Scientist: The target is the melibiose operon regulatory protein from Bacillota, possibly just one domain of it: MSVGHCGRLFMQVLQTTPYEYLINYRIKKSLELLGKEKTTISQIALEVGFNDVSHFIQSFKKRMSITPKQYQKQLFSHQNNIQDI

The starting minibinder is: NKELKRLKKIAKEFLKLVKKALKKAKSMKEVYKALIDIAAKNKKHIDYMFDFTMFLNAEPGAFKSPKDVYDFVAANEDELAEAFAALVLKSRQ

Structure prediction before any mutation:
Amino acid sequence: MSVGHCGRLFMQVLQTTPYEYLINYRIKKSLELLGKEKTTISQIALEVGFNDVSHFIQSFKKRMSITPKQYQKQLFSHQNNIQDI
Amino acid sequence: NKELKRLKKIAKEFLKLVKKALKKAKSMKEVYKALIDIAAKNKKHIDYMFDFTMFLNAEPGAFKSPKDVYDFVAANEDELAEAFAALVLKSRQ
């Protein structure tokens, strides 16, 4: 993949419609909240501006390749692995 | 443009960590996991992790192995750092 091709591809993916930009912003905000204890997936979806938890989960998975729950488990699994040493 | 320079420095740090992790990754699943682990260790990398993960997922068939991702990053590191910094700067308007 050439350098010029890389730049065009990168900008094409990340230069989005206003709707997609809003969704991306909301998913980014959820990443911070998913690292906090005692917050449900439903509460996080509402907090970042989704009206529909299923839409949040699908939008998150589309962008992150894993569900919000799987992401949360990975964060906490990483923290717990430090306890073995 | 002092803020852009700072954001580009962070982008370069992120990409260096990505390259290091990709040498050990054996599958695309491990690539995605490694990106998350980088951001888990330092919150300043979250935006870069998200943007890169989204890029990898949006181009079907472009990246089939960690080697594909490594070769892409290694060949385009400066351009990627500039693109990441510009996107993060734009999101903070």

Where do they meet?

Colleague: Binder helix 2 lies against target M64, I66, Y71, Q74 and H78. Helix 3 covers the target's N24 to L31 stretch and R63 to S65, while helix 4 rests on target C6, F10 and L14. All structures and binding changes here come from a computational model assessing predicted interfaces, rather than from measurement.

Scientist: What does the mutation T53->M in binder helix 3 do?

Colleague: It is predicted to leave binding about the same. Threonine and methionine both lean on target M64. Binder D47 also comes near the similarly charged target E32, which might offset any benefit. The starting sequence remains the working design, against which candidates are compared.

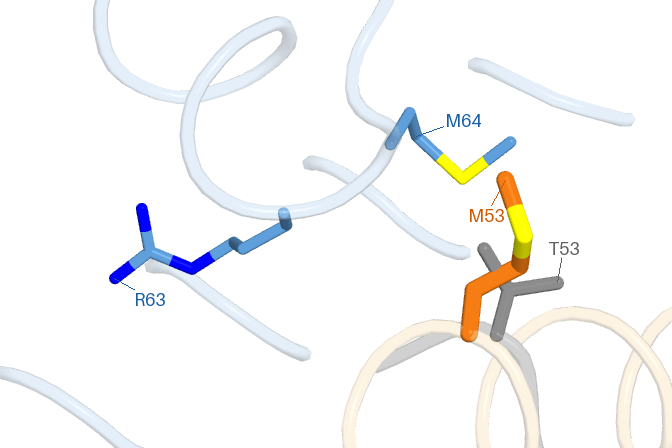
T53->M beside target R63 and M64, with the old side chain gray, the new one orange and target residues blue. These views use one predicted model apiece and draw its polar contacts as dashes; the text follows the consensus of the predictions, so the two can differ.

Scientist: And M49->V, a turn earlier?

Colleague: That is predicted to impair binding, so M49 stays. Methionine reaches target M64, and the shorter, branched valine may fall short, though this candidate has no reliable modelled arrangement.

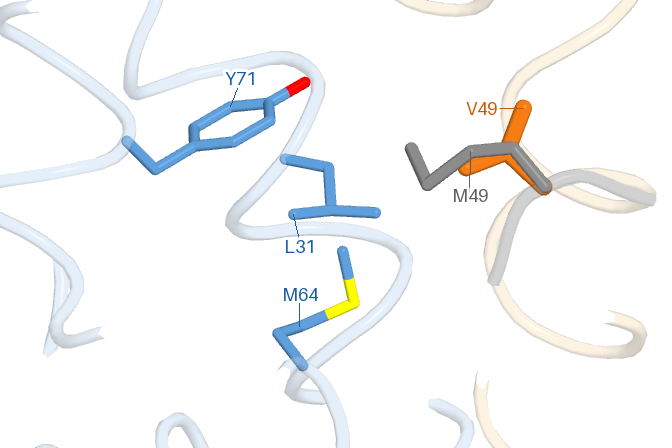
M49->V with target L31, M64 and Y71.

Scientist: What about F50->H + E79->L, in helices 3 and 4?

Colleague: The pair is predicted to impair binding and is dropped. Binder F50 nestles among target N24, I27, K28, L31, R63 and M64, while binder E79 hydrogen-bonds to the backbone of target G7. Histidine is smaller and more polar, and leucine's side chain cannot make that bond. With the new geometry uncertain, either could be responsible.

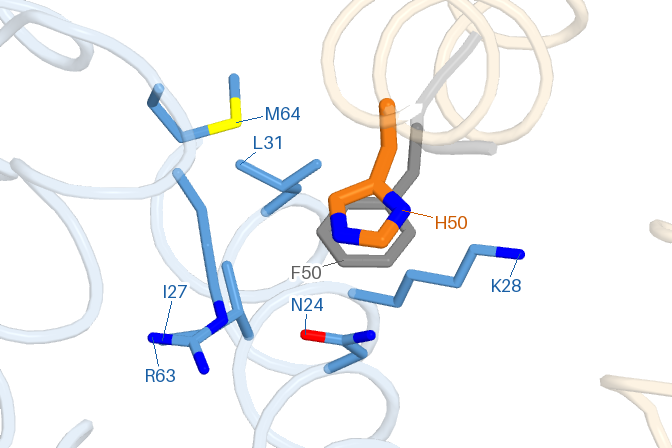
F50->H among target N24, I27, K28, L31, R63 and M64.

Scientist: How does D51->F in helix 3 fare?

Colleague: Impaired binding is predicted, so aspartate is kept. It forms a salt bridge with target K28. The ring's placement is unclear, but losing that charge pairing is a plausible cost.

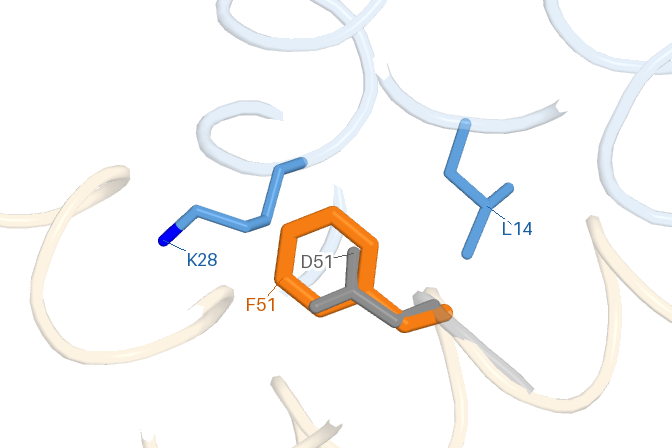
D51->F near target L14 and K28.

Scientist: Suppose the candidate is T53->S + A83->L.

Colleague: It is predicted to impair binding, and neither mutation is retained. Binder T53 touches target M64, and A83 in binder helix 4 touches target F10. Serine removes a methyl group, while leucine might crowd the target's ring. No dependable structure separates these possibilities.

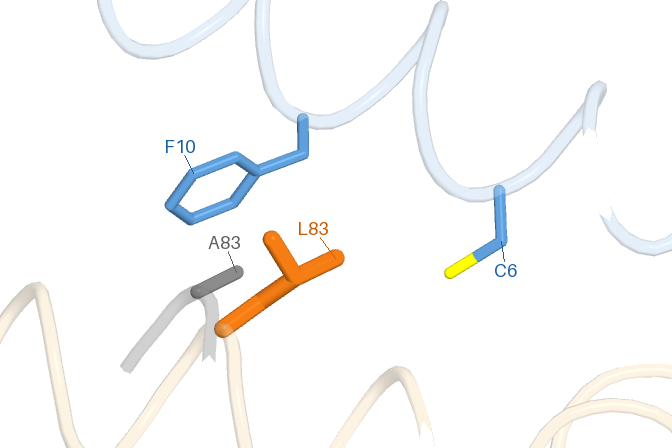
A83->L with target C6 and F10.

Scientist: What happens with F55->H + E79->V + K90->H?

Colleague: Together they are predicted to impair binding and are set aside. Binder F55 meets target F10 and V13, binder E79 bonds to target G7, and binder K90 only grazes target Y21. The new contacts are uncertain. Both candidates replacing E79 suffer, hinting that its hydrogen bond matters, although neither isolates it.

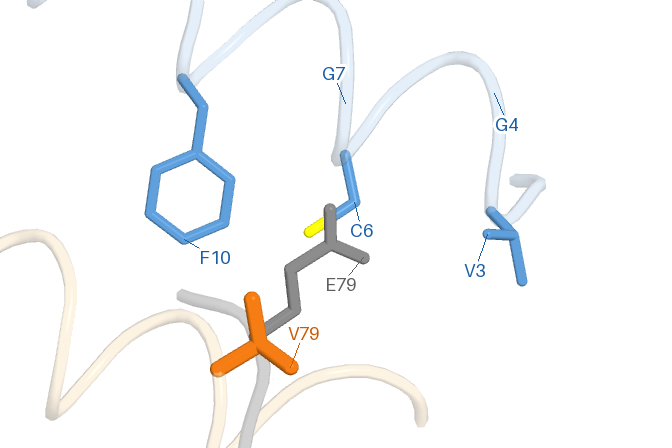
E79->V near target V3, C6, G7 and F10.

Scientist: And A58->M + S91->K, in helices 3 and 4?

Colleague: This candidate is predicted to impair binding, so the working design stands. The original small residues just brush target V13 and Y21, respectively. Their replacements cannot be placed reliably, and such marginal contacts don't explain the result.

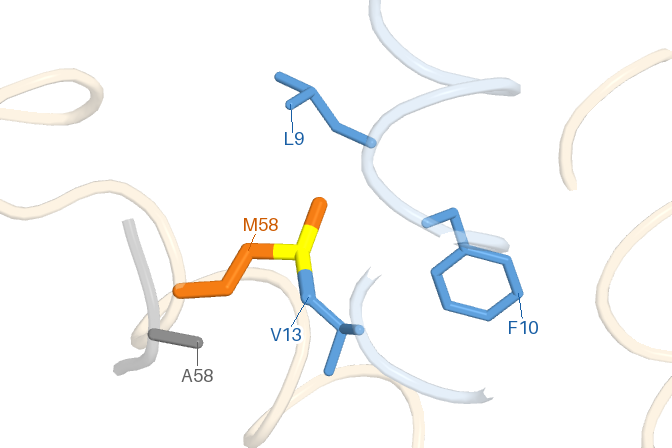
A58->M beside target L9, F10 and V13.

Scientist: What does F55->L in helix 3 do alone?

Colleague: It is predicted to improve binding and enters the working design. Phenylalanine touches target F10 and V13, whereas leucine keeps only F10, and binder M54 loses target L14. Leucine preserves the hydrophobic character suited to this patch, but the contacts don't account for the gain.

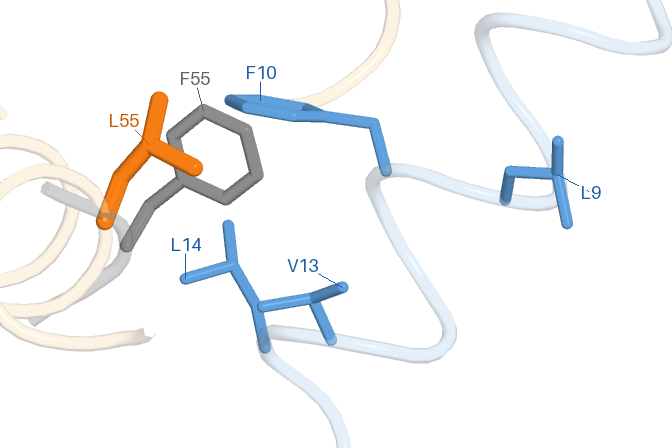
F55->L with target L9, F10, V13 and L14.

Scientist: How about I36->K + I46->V, in helices 2 and 3?

Colleague: They are predicted to impair binding severely and are discarded. Binder I36 sits against target I66, Y71 and Q74, and binder I46 against target L31. Lysine may bury a charge among largely nonpolar neighbours, and valine has less reach, but the resulting complex is too uncertain to assign blame.

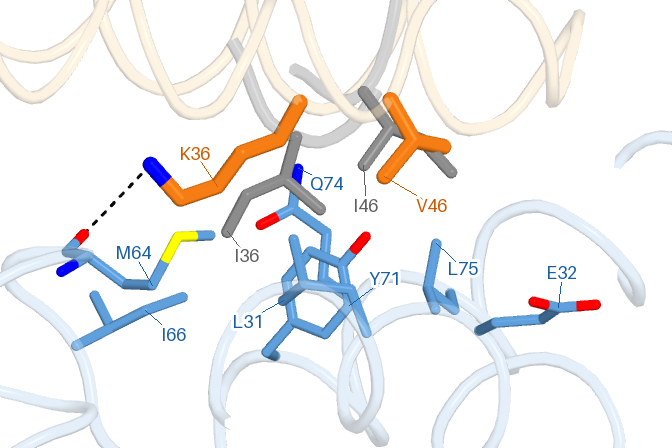
I36->K + I46->V with target L31, I66, Y71 and Q74.

Scientist: And A86->E in helix 4?

Colleague: Predicted binding is essentially unchanged. Neither alanine nor glutamate holds a steady contact with the target, which probably explains the indifference. Alanine stays.

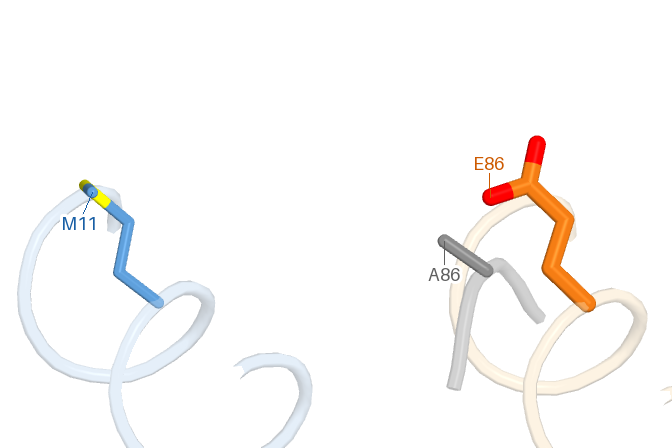
A86->E shown with target M11.

Scientist: What comes of A40->M + A58->E?

Colleague: The combination is predicted to impair binding greatly, so both alanines remain. A40 in binder helix 2 rests on target H78, and binder A58 skims target V13. Methionine could be too bulky, or glutamate poorly suited to a nonpolar neighbour, though no trustworthy arrangement emerges to check either idea.

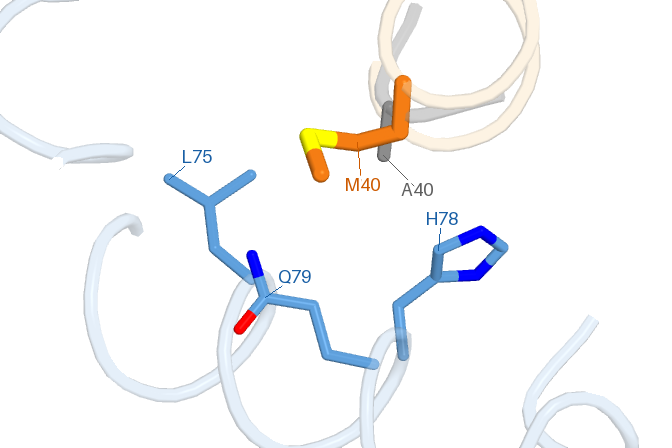
A40->M near target L75, H78 and Q79.

Scientist: What about M54->L + E59->N, in helix 3 and the following loop?

Colleague: Improved binding is predicted, and both are carried forward. Binder residue 54 trades contact with target N24 for target R63. Binder E59 has no steady partner by this stage, whereas asparagine touches target L9 and hydrogen-bonds to target Q12. Binder I36 also regains target M64. Either mutation could supply the benefit.

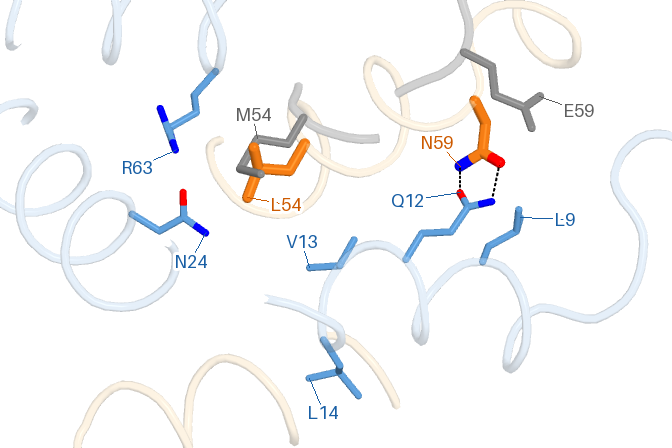
M54->L + E59->N with target L9, Q12, N24 and R63.

Scientist: How does N57->D in helix 3 compare?

Colleague: It is predicted to impair binding sharply, so asparagine stays. Binder N57 hydrogen-bonds to target S65 and the backbone of target R63. Aspartate makes only glancing contact with those residues and target K62. It is similar in size but cannot donate a hydrogen bond to a backbone carbonyl, which likely explains the loss.

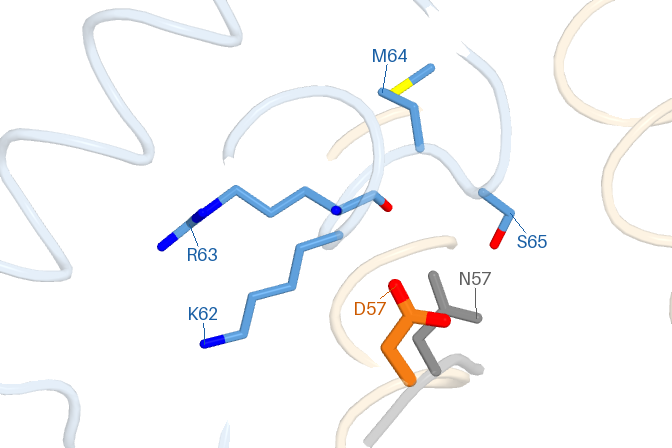
N57->D beside target K62, R63, M64 and S65.

Scientist: And K43->L + N59->Y + F72->L?

Colleague: These are predicted to impair binding markedly, and none is kept. Binder K43 has no steady partner, binder N59 bonds to target Q12, and F72 in binder helix 4 covers target C6 and L9. Tyrosine might disrupt the bond, or leucine cover less surface, but how this candidate sits is unresolved.

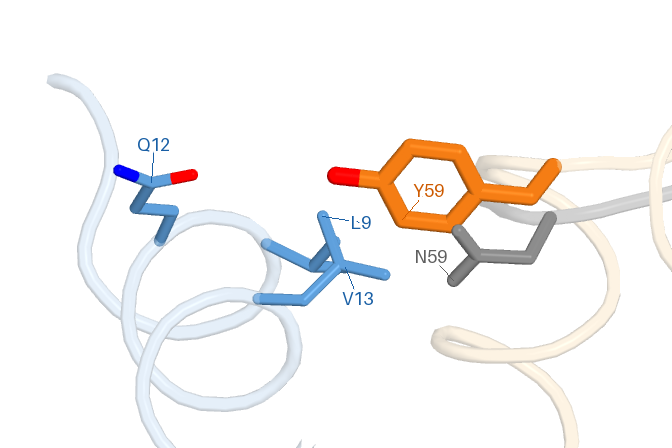
N59->Y with target L9, Q12 and V13.

Scientist: What does Y32->P + I46->R do, in helices 2 and 3?

Colleague: It is predicted to improve binding and becomes the working design. Proline settles against target S65, which tyrosine only grazes. Arginine keeps isoleucine's contact with target L31 and adds target E32. A long aliphatic stem with a positive tip plausibly suits that leucine and glutamate, although proline may share the credit.

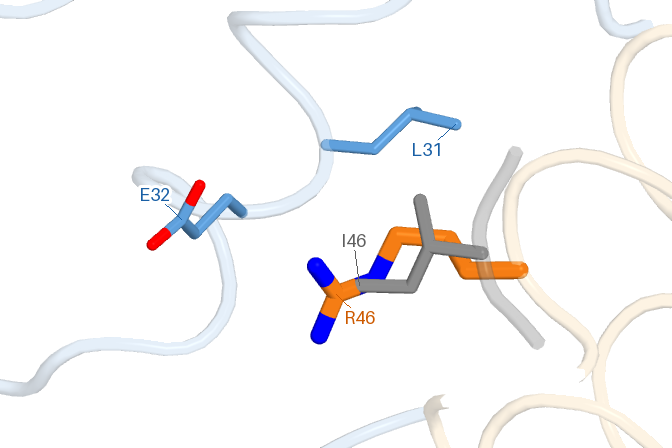
I46->R beside target L31 and E32.

Scientist: How about A40->T + N76->V, in helices 2 and 4?

Colleague: The pair is predicted to impair binding heavily and is dropped. Threonine keeps alanine's contact with target H78 and adds target L75, but binder D37 loses H78. Valine gives up asparagine's contact with target C6. Crowding at binder position 40, the lost helix 4 contact, or both could be responsible.

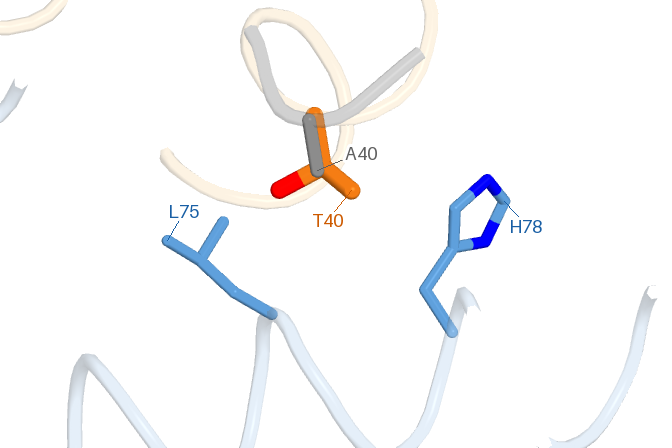
A40->T with target L75 and H78.

Scientist: And K33->S + L55->F + A62->I?

Colleague: This candidate is predicted to improve binding, and all its mutations are adopted. Serine keeps the backbone hydrogen bond to target Q74 and replaces lysine's packing there with further hydrogen bonding. Phenylalanine adds target L9 to the F10 and V13 that leucine touches by now, while binder loop residue 62 still just brushes target M1. Elsewhere, binder D51 gains target L14, binder E79 regains its bond to target G7, and binder D37 loses packing against target H78. Since leucine is favored when swapped alone, phenylalanine's return may depend on its new surroundings or simply ride along with the other mutations.

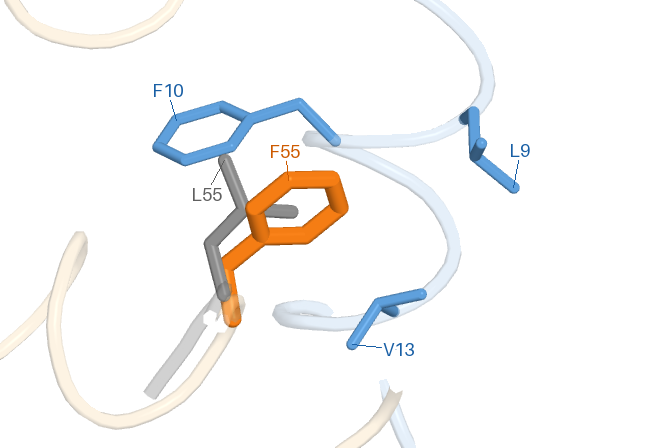
L55->F near target L9, F10 and V13.

Scientist: Which design is best overall?

Colleague: That one, which is predicted to improve binding greatly over the start. It carries Y32->P + K33->S + I46->R + M54->L + E59->N + A62->I, giving: NKELKRLKKIAKEFLKLVKKALKKAKSMKEVPSALIDIAAKNKKHRDYMFDFTLFLNANPGIFKSPKDVYDFVAANEDELAEAFAALVLKSRQ

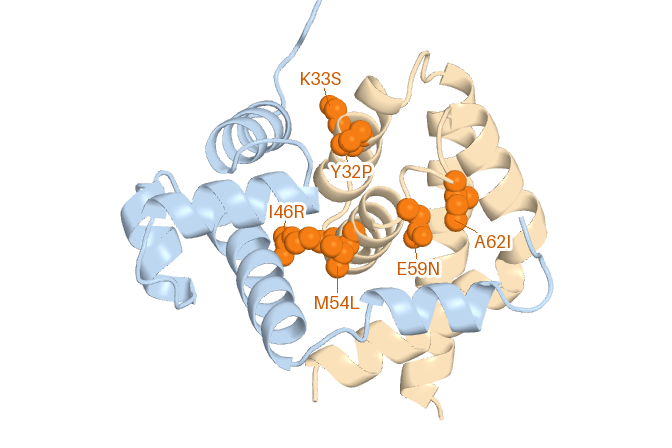
The whole final complex, with the target pale blue, the binder pale orange and side chains that differ from the start as orange spheres.

Scientist: So what does this target want from a binder?

Colleague: The predictions favor broad hydrophobic coverage with well-placed polar groups. Binder I36, M49 and F50 surround target M64, binder L54 meets target L14, N24 and R63, and binder F55, L80, A83, F84 and L87 gather around target F10. Position 55 accommodates leucine or phenylalanine.

Single mutations give the clearest preferences for the binder: a hydrogen-bonding amide at 57, an acid at 51 facing target K28, and a long nonpolar chain at 49. Combined mutations more tentatively support binder P32 by target S65, binder S33 by target Q74, binder R46 by target E32, and binder E79 by target G7.

The predictions argue against aspartate at binder position 57, phenylalanine at 51 and valine at 49. With less certainty, they also disfavor charge at 36, a more polar ring at 50, and enlarging the alanines at 40, 58 and 83.